Designing a nanobody against a helix-turn-helix domain-containing protein

A surface that mixes acidic side chains with exposed hydrophobic groups and strand backbone poses a chemical problem: a binder must cover the greasy parts without stripping water from polar groups and leaving them unpaired. The site here was such a surface, on a helix-turn-helix domain-containing protein from Enterobacterales.

Target sequence: MKVSTQNLTNKDDIRLIRDFISQNRGGKEVIARILEAYGFTTRITLCKQLGVSQSTMANRYARDTFPADWVIVCHLETGVSLIWLSTGVGSKFVDGRDDQSVHLKRIDITNGNLTPQNDALVDISTIPEGLHSPFILTSDKTTYLADSYDGELVDGLWFIEIDGIASVRELYRFPARRVRIENGKASFECQLDDIKILGKIISQTIFF

Starting nanobody: EVQLVESGGGLVQAGGSLRLSCVASGIISSSKSMAWYRQPPGNERDWVATIMRGSTTYADSVKGRFTVSRDNAKNTLYLQMNSLEPEDTATYYCWDIYRGIWGQGTLVTVSS

Predicted complex (target, then binder):
């Protein structure tokens, strides 16, 4: 699935890039942005990265030549926006999605077993502030946002392990370290020490 | 295929004792976590006791009167019921926590 980007709707930015290419100038500023994108402090290191001679770099820098070829390579290697590299305008990353999104670890629960999955890209606005180490957890038809947790157990939905079997269960704390566990079909009680808390469930998405 | 079979139910006078058994057949023999439930006439199933690897846990209504134990060599879960009261009248079920498997139940009737 292709992700629609707001930078593709910014025709003025594309026109600006076309103008820089047509005039074949602005290269000093572009090279500075390429250095920033790679995290380099010297043009010598950039030469090694790009596989070009120091004389080629020096000539293009001195002549202020627009280095379209180096912009393409830098974009492909770093993910930094073509528009930003070329013009300095806008966000370093397309759509600001990297600024608005985070990669979270994703774990699937199947028959009580945990299977790591590819990271999920999640909109940061859907993640509450104050979480320690959030991750995505999937079980059956439900997707959860979970957070690693080592504090006190409170009533709520938890990612737990009993006898090596992982599940998401609703827990209720009682005095004397007792816990009631709900599984939709039945409830039972056990001692808090009988369970291993793997994370706190923050939110869920259920498909019907 | 896994089956749970409860036995040991019957009629007993208040103050009496019964020992229920739940025999597991099939691959369930490696399971360490089981529970007892009961269903009073006309009511829903209620949790009674849980046995885990390292502990047992009891509903408040039966604590001190009921004891759950397990014989792993026989794949048998036991419920020793002492000081029985008429309110203990119910069909008793054993339950495999992980597979969600119920037995057919055994009826206990406690007369006053």
């Amino acid at each position: 699935m292709k992700v629609s980007t707001q930078n593709l709707t910014n025709k003025d930015d594309i026109r600006l890039i076309r103008d820089f290419i047509s005039q074949n100038r602005g290269g000093k500023e572009v090279i500075a942005r390429i250095l920033e994108a790679y995290g380099f402090t010297t043009r010598i290191t950039l030469c090694k990265q790009l596989g070009v001679s120091q004389s080629t770099m020096a000539n293009r820098y001195a002549r202020d030549t627009f280095p379209a070829d180096w912009v393409i390579v830098c974009h492909l290697e770093t993910g930094v926006s073509l528009i930003w590299l070329s013009t300095g305008v806008g966000s370093k990353f397309v759509d600001g999605r990297d600024d608005q999104s985070v990669h979270l670890k994703r774990i699937d629960i199947t028959n009580g077993n945990l299977t790591p999955q590819n990271d999920a890209l999640v909109d940061i606005s859907t993640i509450p502030e104050g979480l320690h180490s959030p991750f995505i957890l999937t079980s059956d038809k439900t997707t959860y946002l979970a957070d690693s947790y080592d504090g006190e157990l409170v009533d709520g939905l938890w990612f737990i392990e009993i006898d090596g079997i992982a599940s998401v269960r609703e827990l209720y704390r009682f005095p004397a370290r007792r816990v009631r566990i709900e599984n939709g079909k039945a409830s039972f009680e056990c001692q808090l020490d009988d369970i291993k808390i793997l994370g706190k469930i923050i939110s869920q998405t259920i498909f019907f | 295929e896994v089956q749970l079979v409860e036995s040991g139910g019957g009629l007993v006078q208040a103050g009496g004792s019964l020992r229920l058994s739940c025999v597991a057949s099939g691959i369930i023999s490696s399971s360490k976590s089981m529970a007892w439930y009961r269903q009073p006439p006309g009511n829903e199933r209620d949790w009674v006791a849980t046995i885990m690897r390292g502990s047992t846990t009891y509903a408040d209504s039966v604590k001190g009167r009921f004891t759950v134990s397990r014989d792993n060599a026989k794949n048998t879960l036991y419920l020793q019921m002492n000081s029985l009261e008429p309110e203990d009248t119910a069909t008793y079920y054993c339950w495999d926590i992980y597979r969600g498997i119920w037995g057919q139940g055994t009826l206990v009737t406690v007369s006053s």

Nothing was measured at the bench, and all structures and changes in binding were a model's predictions. Numbering is sequential along each chain and follows no antibody scheme. A script chose the mutations, and each trial was compared with the parent, the best design up to that point.

1. The first mutation was I97V, in the binder's CDR3, where isoleucine rested against target F188. Computed binding went down. The variant could not be placed reliably, so its contacts were unknown, but valine is a carbon shorter and may have covered the aromatic ring less well.

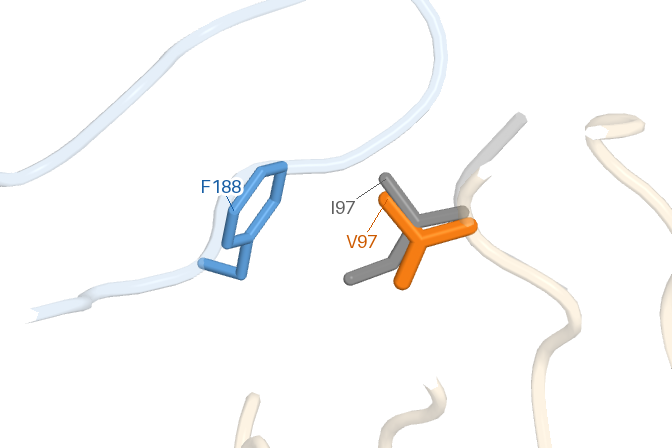
I97V is overlaid on the parent's pose beside target F188, with the old side chain gray, the new one orange and the target blue. The close-ups each come from a single predicted structure, whose polar contacts are dashed; the discussion ignores those that don't recur across predictions.

2. M52Q changed a CDR2 methionine that lay among target I162, F188, C190 and D194. The variant scored below the parent and had no dependable pose. Glutamine has a similar length, but its amide probably suited this largely hydrophobic patch poorly.

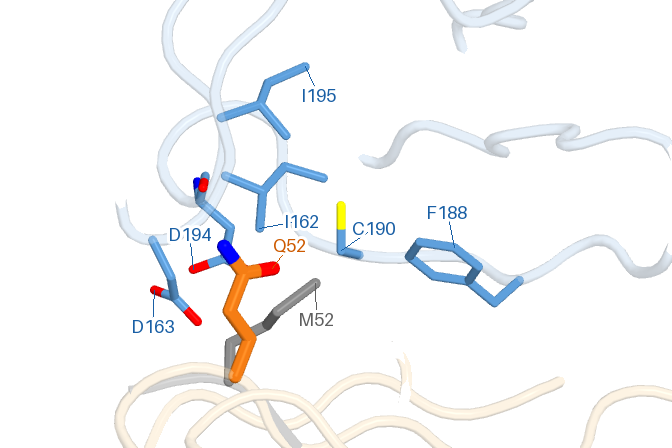
M52Q is superimposed on the parent's pose among target I162, F188, C190 and D194.

3. Binder T57, also in CDR2, sat against target E189 and C190. With T57D, computed binding fell, and the model settled on no clear arrangement. A new carboxylate beside target E189 would be expected to meet repulsion, and threonine's shape may have been missed too.

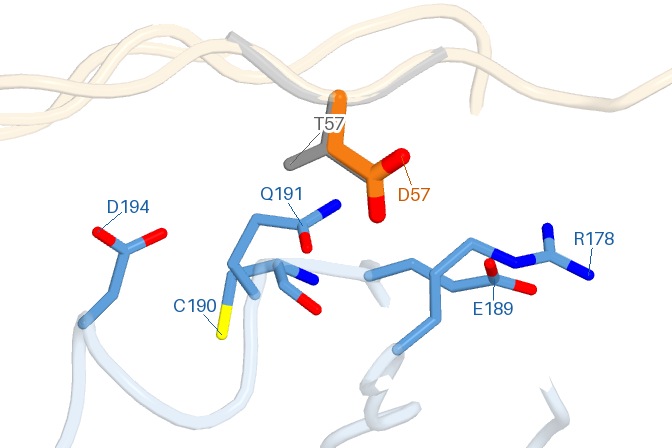
T57D is laid onto the parent's pose near target R178, E189 and C190.

4. T57L+I97V altered both the threonine beside target E189 and C190 and the isoleucine on target F188. The pair scored below the parent, with its placement uncertain. Since I97V had been unfavorable alone, the leucine's own effect could not be read.

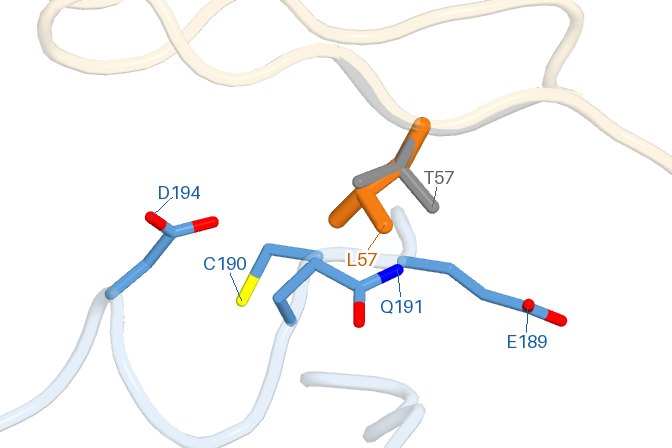
T57L appears on the parent's pose with target E189, C190, Q191 and D194.

5. R53L+Y58L replaced a CDR2 arginine that formed a salt bridge with target D163 and a tyrosine that only grazed target R178. Computed binding dropped, and no trustworthy complex emerged. Removing a positive charge near an acidic surface was a plausible cause, although the tyrosine could also have mattered.

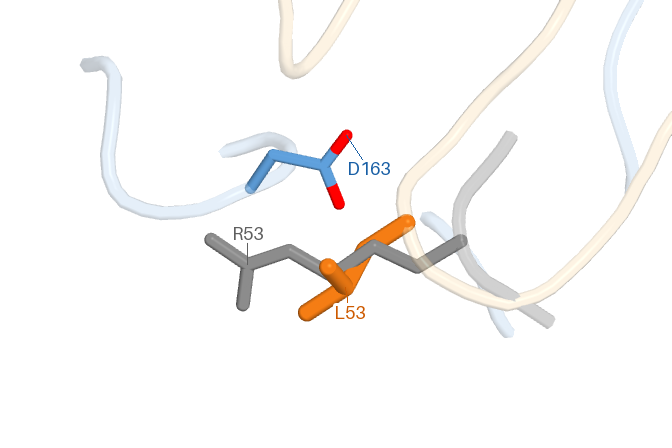
R53L is shown beside target D163.

6. R53M changed only the arginine that paired with target D163. This design scored below the parent and lacked a reliable pose. Methionine is long and flexible but neutral, suggesting that charge or polarity was useful here.

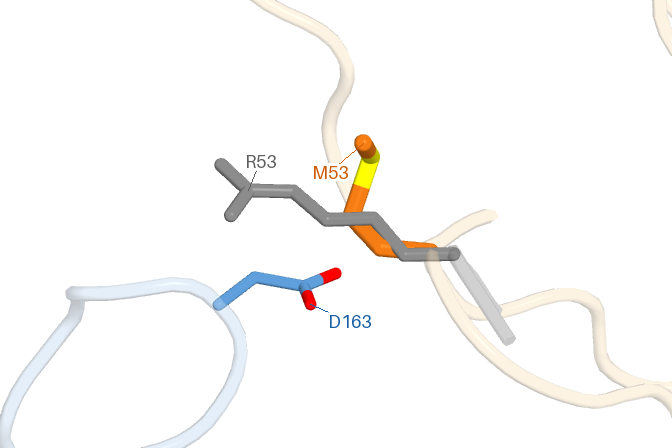
R53M is drawn with target D163.

7. T57Y put an aromatic ring in place of the threonine touching target E189 and C190. Computed binding went down. The geometry was unresolved, but the space may have been too tight for tyrosine.

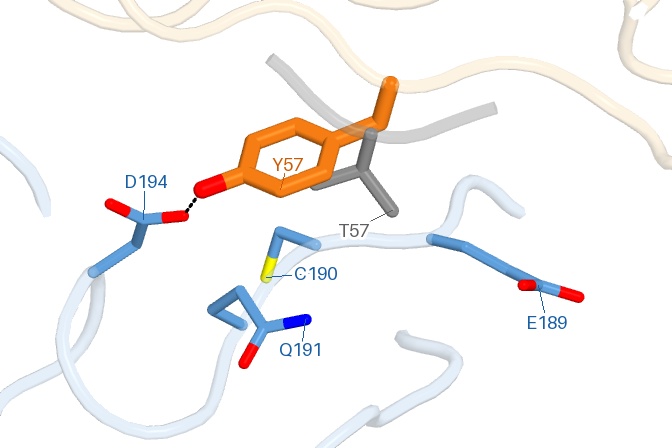
T57Y is shown near target E189, C190, Q191 and D194.

8. G54K added a side chain at a CDR2 glycine that had no consistent contact with the target. Computed binding went up, and the variant became the parent. Binder K54 hydrogen-bonded to the backbone of target D193, while its own backbone bonded to target D194, as the backbone of binder S55 now did too. The gain probably reflected a better-anchored loop, perhaps helped by a positive charge near these aspartates.

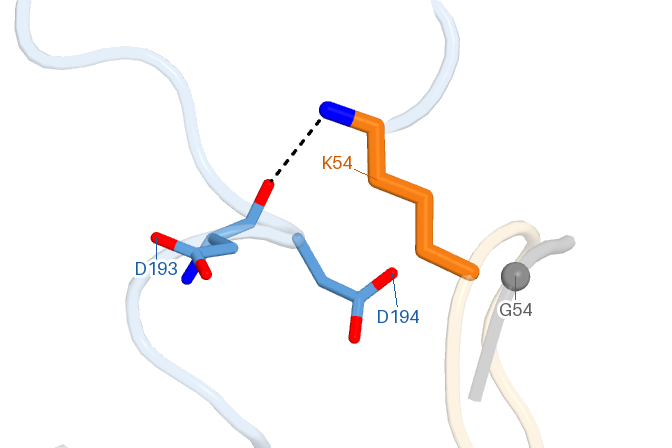
G54K is shown with target D193 and D194.

9. I97V was tried on the new parent, again shortening the isoleucine that met target F188. It scored below that parent. This time valine was seen to reach the ring, which suggested that keeping a contact was not the same as filling the space equally well.

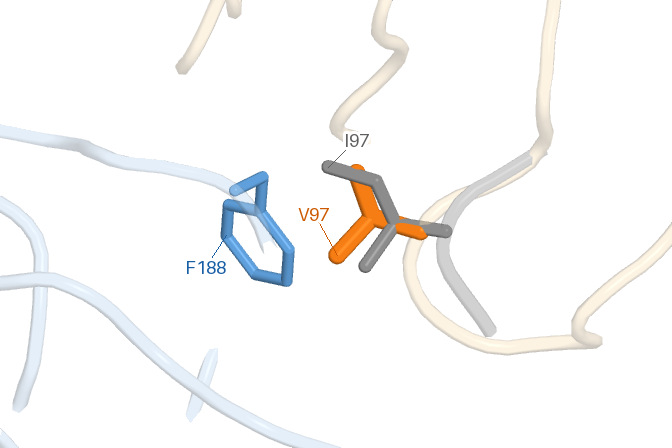
I97V is drawn next to target F188.

10. S55R replaced a CDR2 serine that lay against target Q191 and hydrogen-bonded to target D194 through both side chain and backbone. Computed binding fell sharply, leaving no credible pose. Despite the acidic neighbors, arginine may have been too long to fit without disturbing the loop.

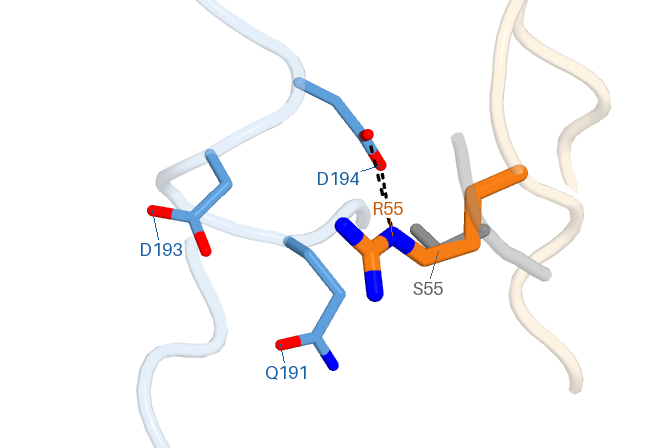
S55R is shown among target Q191, D193 and D194.

11. T57Y returned, now with K54 present, at the threonine resting on target E189 and C190. The variant scored far below the parent and could not be positioned with confidence. Crowding by the ring remained a likely explanation.

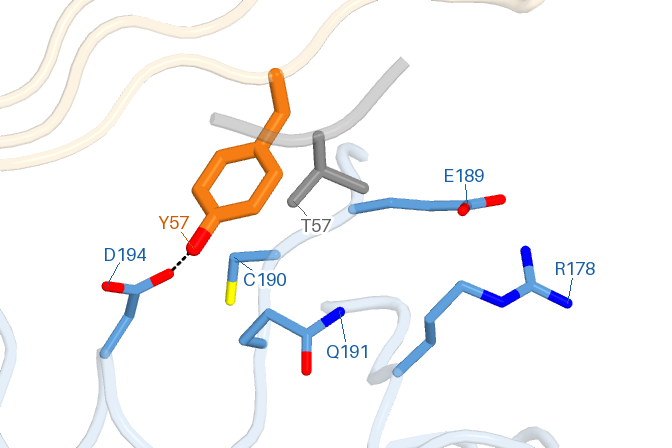
T57Y appears with target R178, E189, C190 and Q191.

12. K32G+S55G removed a CDR1 lysine that brushed target D163 and the serine side chain that engaged target Q191 and D194. Computed binding was about unchanged, and the parent stayed. Binder G32 only skimmed target D163, and G55 did likewise at target D194. Binder R53 traded its salt bridge to target D163 for a backbone hydrogen bond. At target D194, binder K54 swapped its backbone bond for packing and binder M52 lost contact, while binder Y98 reached target N111. These shifts may have offset one another.

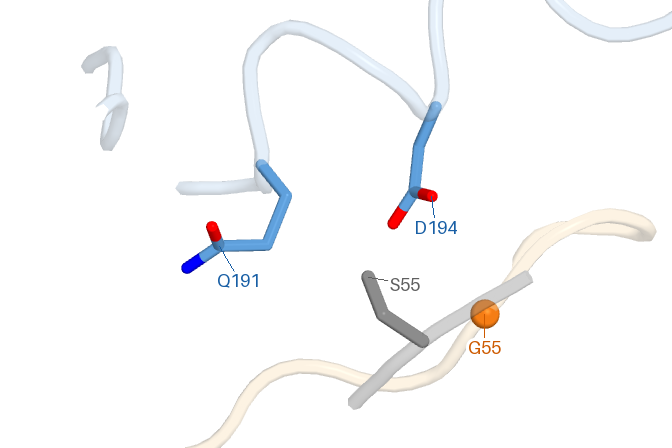
S55G is shown beside target Q191 and D194.

13. W95L exchanged the CDR3 tryptophan that covered target A186 and F188. The result scored below the parent, with no well-defined complex. Leucine is hydrophobic too, but presumably could not replace the broad face of the indole.

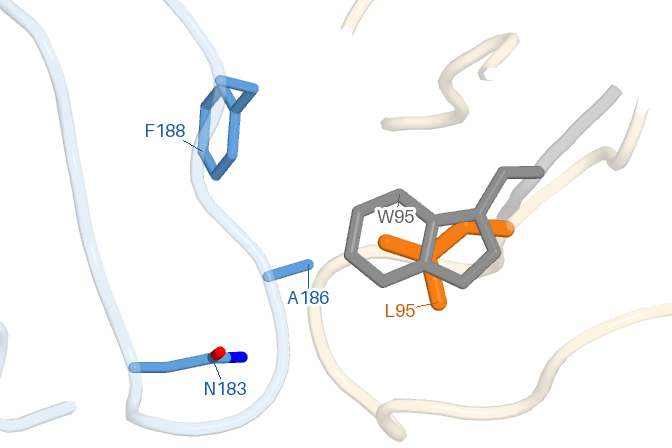
W95L is drawn with target N183, A186 and F188.

14. Y98F took the hydroxyl from a CDR3 tyrosine that touched target I162 and I165 and hydrogen-bonded to the I162 backbone. It scored about level with the parent and was not kept. Phenylalanine still met both isoleucines, although the hydrogen bond was gone, as were the backbone bonds from binder K54 and S55 to target D194. The hydroxyl apparently offered little net benefit.

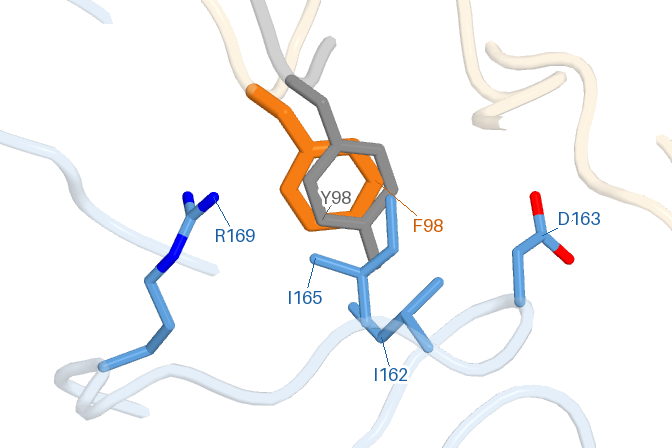
Y98F is shown near target I162, D163, I165 and R169.

15. T57G deleted the side chain lying against target E189 and C190. Computed binding went down steeply, and the model found no convincing placement. Glycine would give up packing and loosen the backbone. With larger, smaller and charged replacements all disfavored, threonine's compact, branched shape seemed to fit closely.

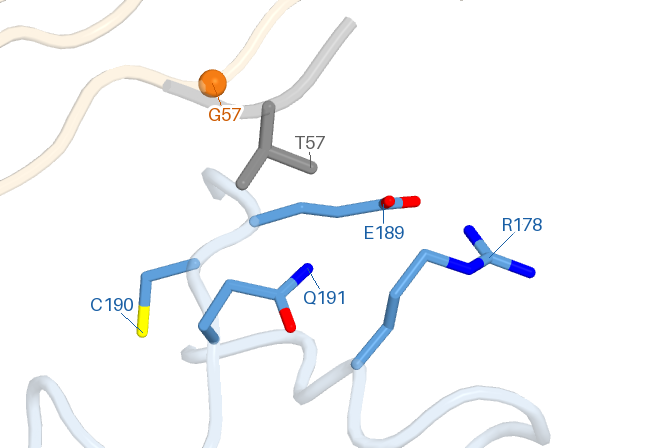
T57G appears beside target R178, E189, C190 and Q191.

16. Y98T put a small, branched residue in place of the tyrosine on target I162 and I165. The variant scored far above the parent and replaced it. Threonine touched both isoleucines without the bond to the I162 backbone. Binder K54 gained packing against target D194, while binder D60 lost its salt bridge to target R178 and binder W95 lost contact with target A186. A smaller residue may have let the surfaces seat better, but the contacts did not explain so large a gain.

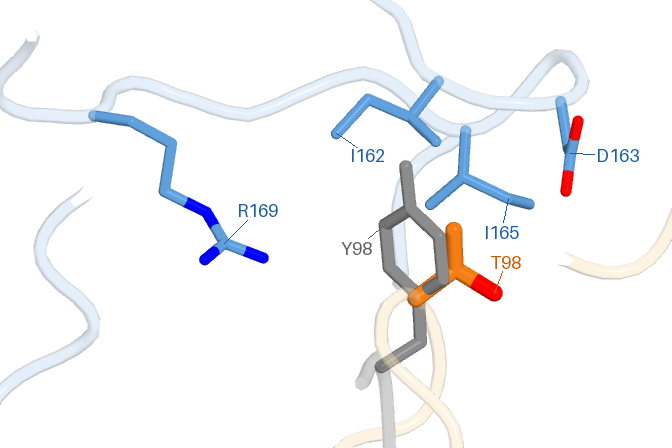
Y98T is drawn among target I162, D163, I165 and R169.

17. S31I+S55H changed a CDR1 serine in marginal contact with target D163 and the CDR2 serine at target Q191 and D194. Computed binding rose, and both mutations were kept. Binder I31 made no lasting contact, whereas H55 lay against target Q191, D193 and D194 and retained the backbone bond to D194. Binder K32 settled against target D163 as binder R53 lost its salt bridge there, and binder K54 lost its bond to target D193 and its packing on D194. Histidine's wider contact was a plausible source of the gain, but neither mutation was tested alone.

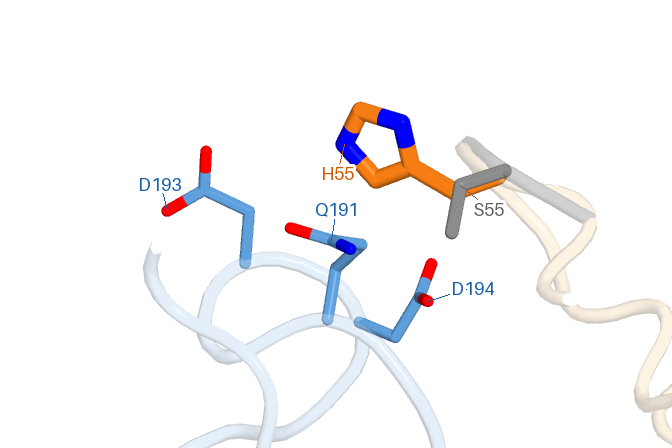
S55H is shown with target Q191, D193 and D194.

The best design carried S31I+G54K+S55H+Y98T. It scored far above the starting nanobody, and its interface was predicted with confidence.

Final sequence: EVQLVESGGGLVQAGGSLRLSCVASGIISSIKSMAWYRQPPGNERDWVATIMRKHTTYADSVKGRFTVSRDNAKNTLYLQMNSLEPEDTATYYCWDITRGIWGQGTLVTVSS

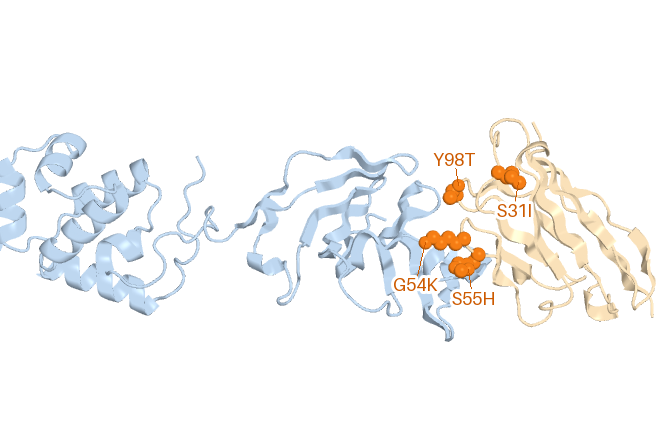
The whole final complex is shown with the target pale blue, the binder pale orange and the side chains that differ from the start as orange spheres.

Against this target, the predictions favored hydrophobic cover over I162, F188 and C190, supplied by binder M52, W95 and I97. Making position 52 polar or shrinking either of the others lowered computed binding. Along the target strand, binder Y37 and T50 hydrogen-bonded to the backbone of target S187 and E189, and binder W47 lay over target F188 and E189. Binder S33 bonded to target D163, and the salt bridge from binder D60 to target R178 was present again in the final model. None of these supporting positions was varied.

At the acidic patch around target D193 and D194, the predictions favored lysine at binder position 54 and a loop able to offer backbone hydrogen bonds. Position 55 accepted serine or, alongside S31I, histidine. Arginine was preferred to hydrophobic residues at 53, although its salt bridge seemed dispensable. Threonine was favored at 57, against target E189 and C190, and over an aromatic ring at 98, against target I162 and I165. The changes to avoid, by these predictions, were arginine at 55, an acidic, bulky or absent side chain at 57, and any thinning of the cover on target F188.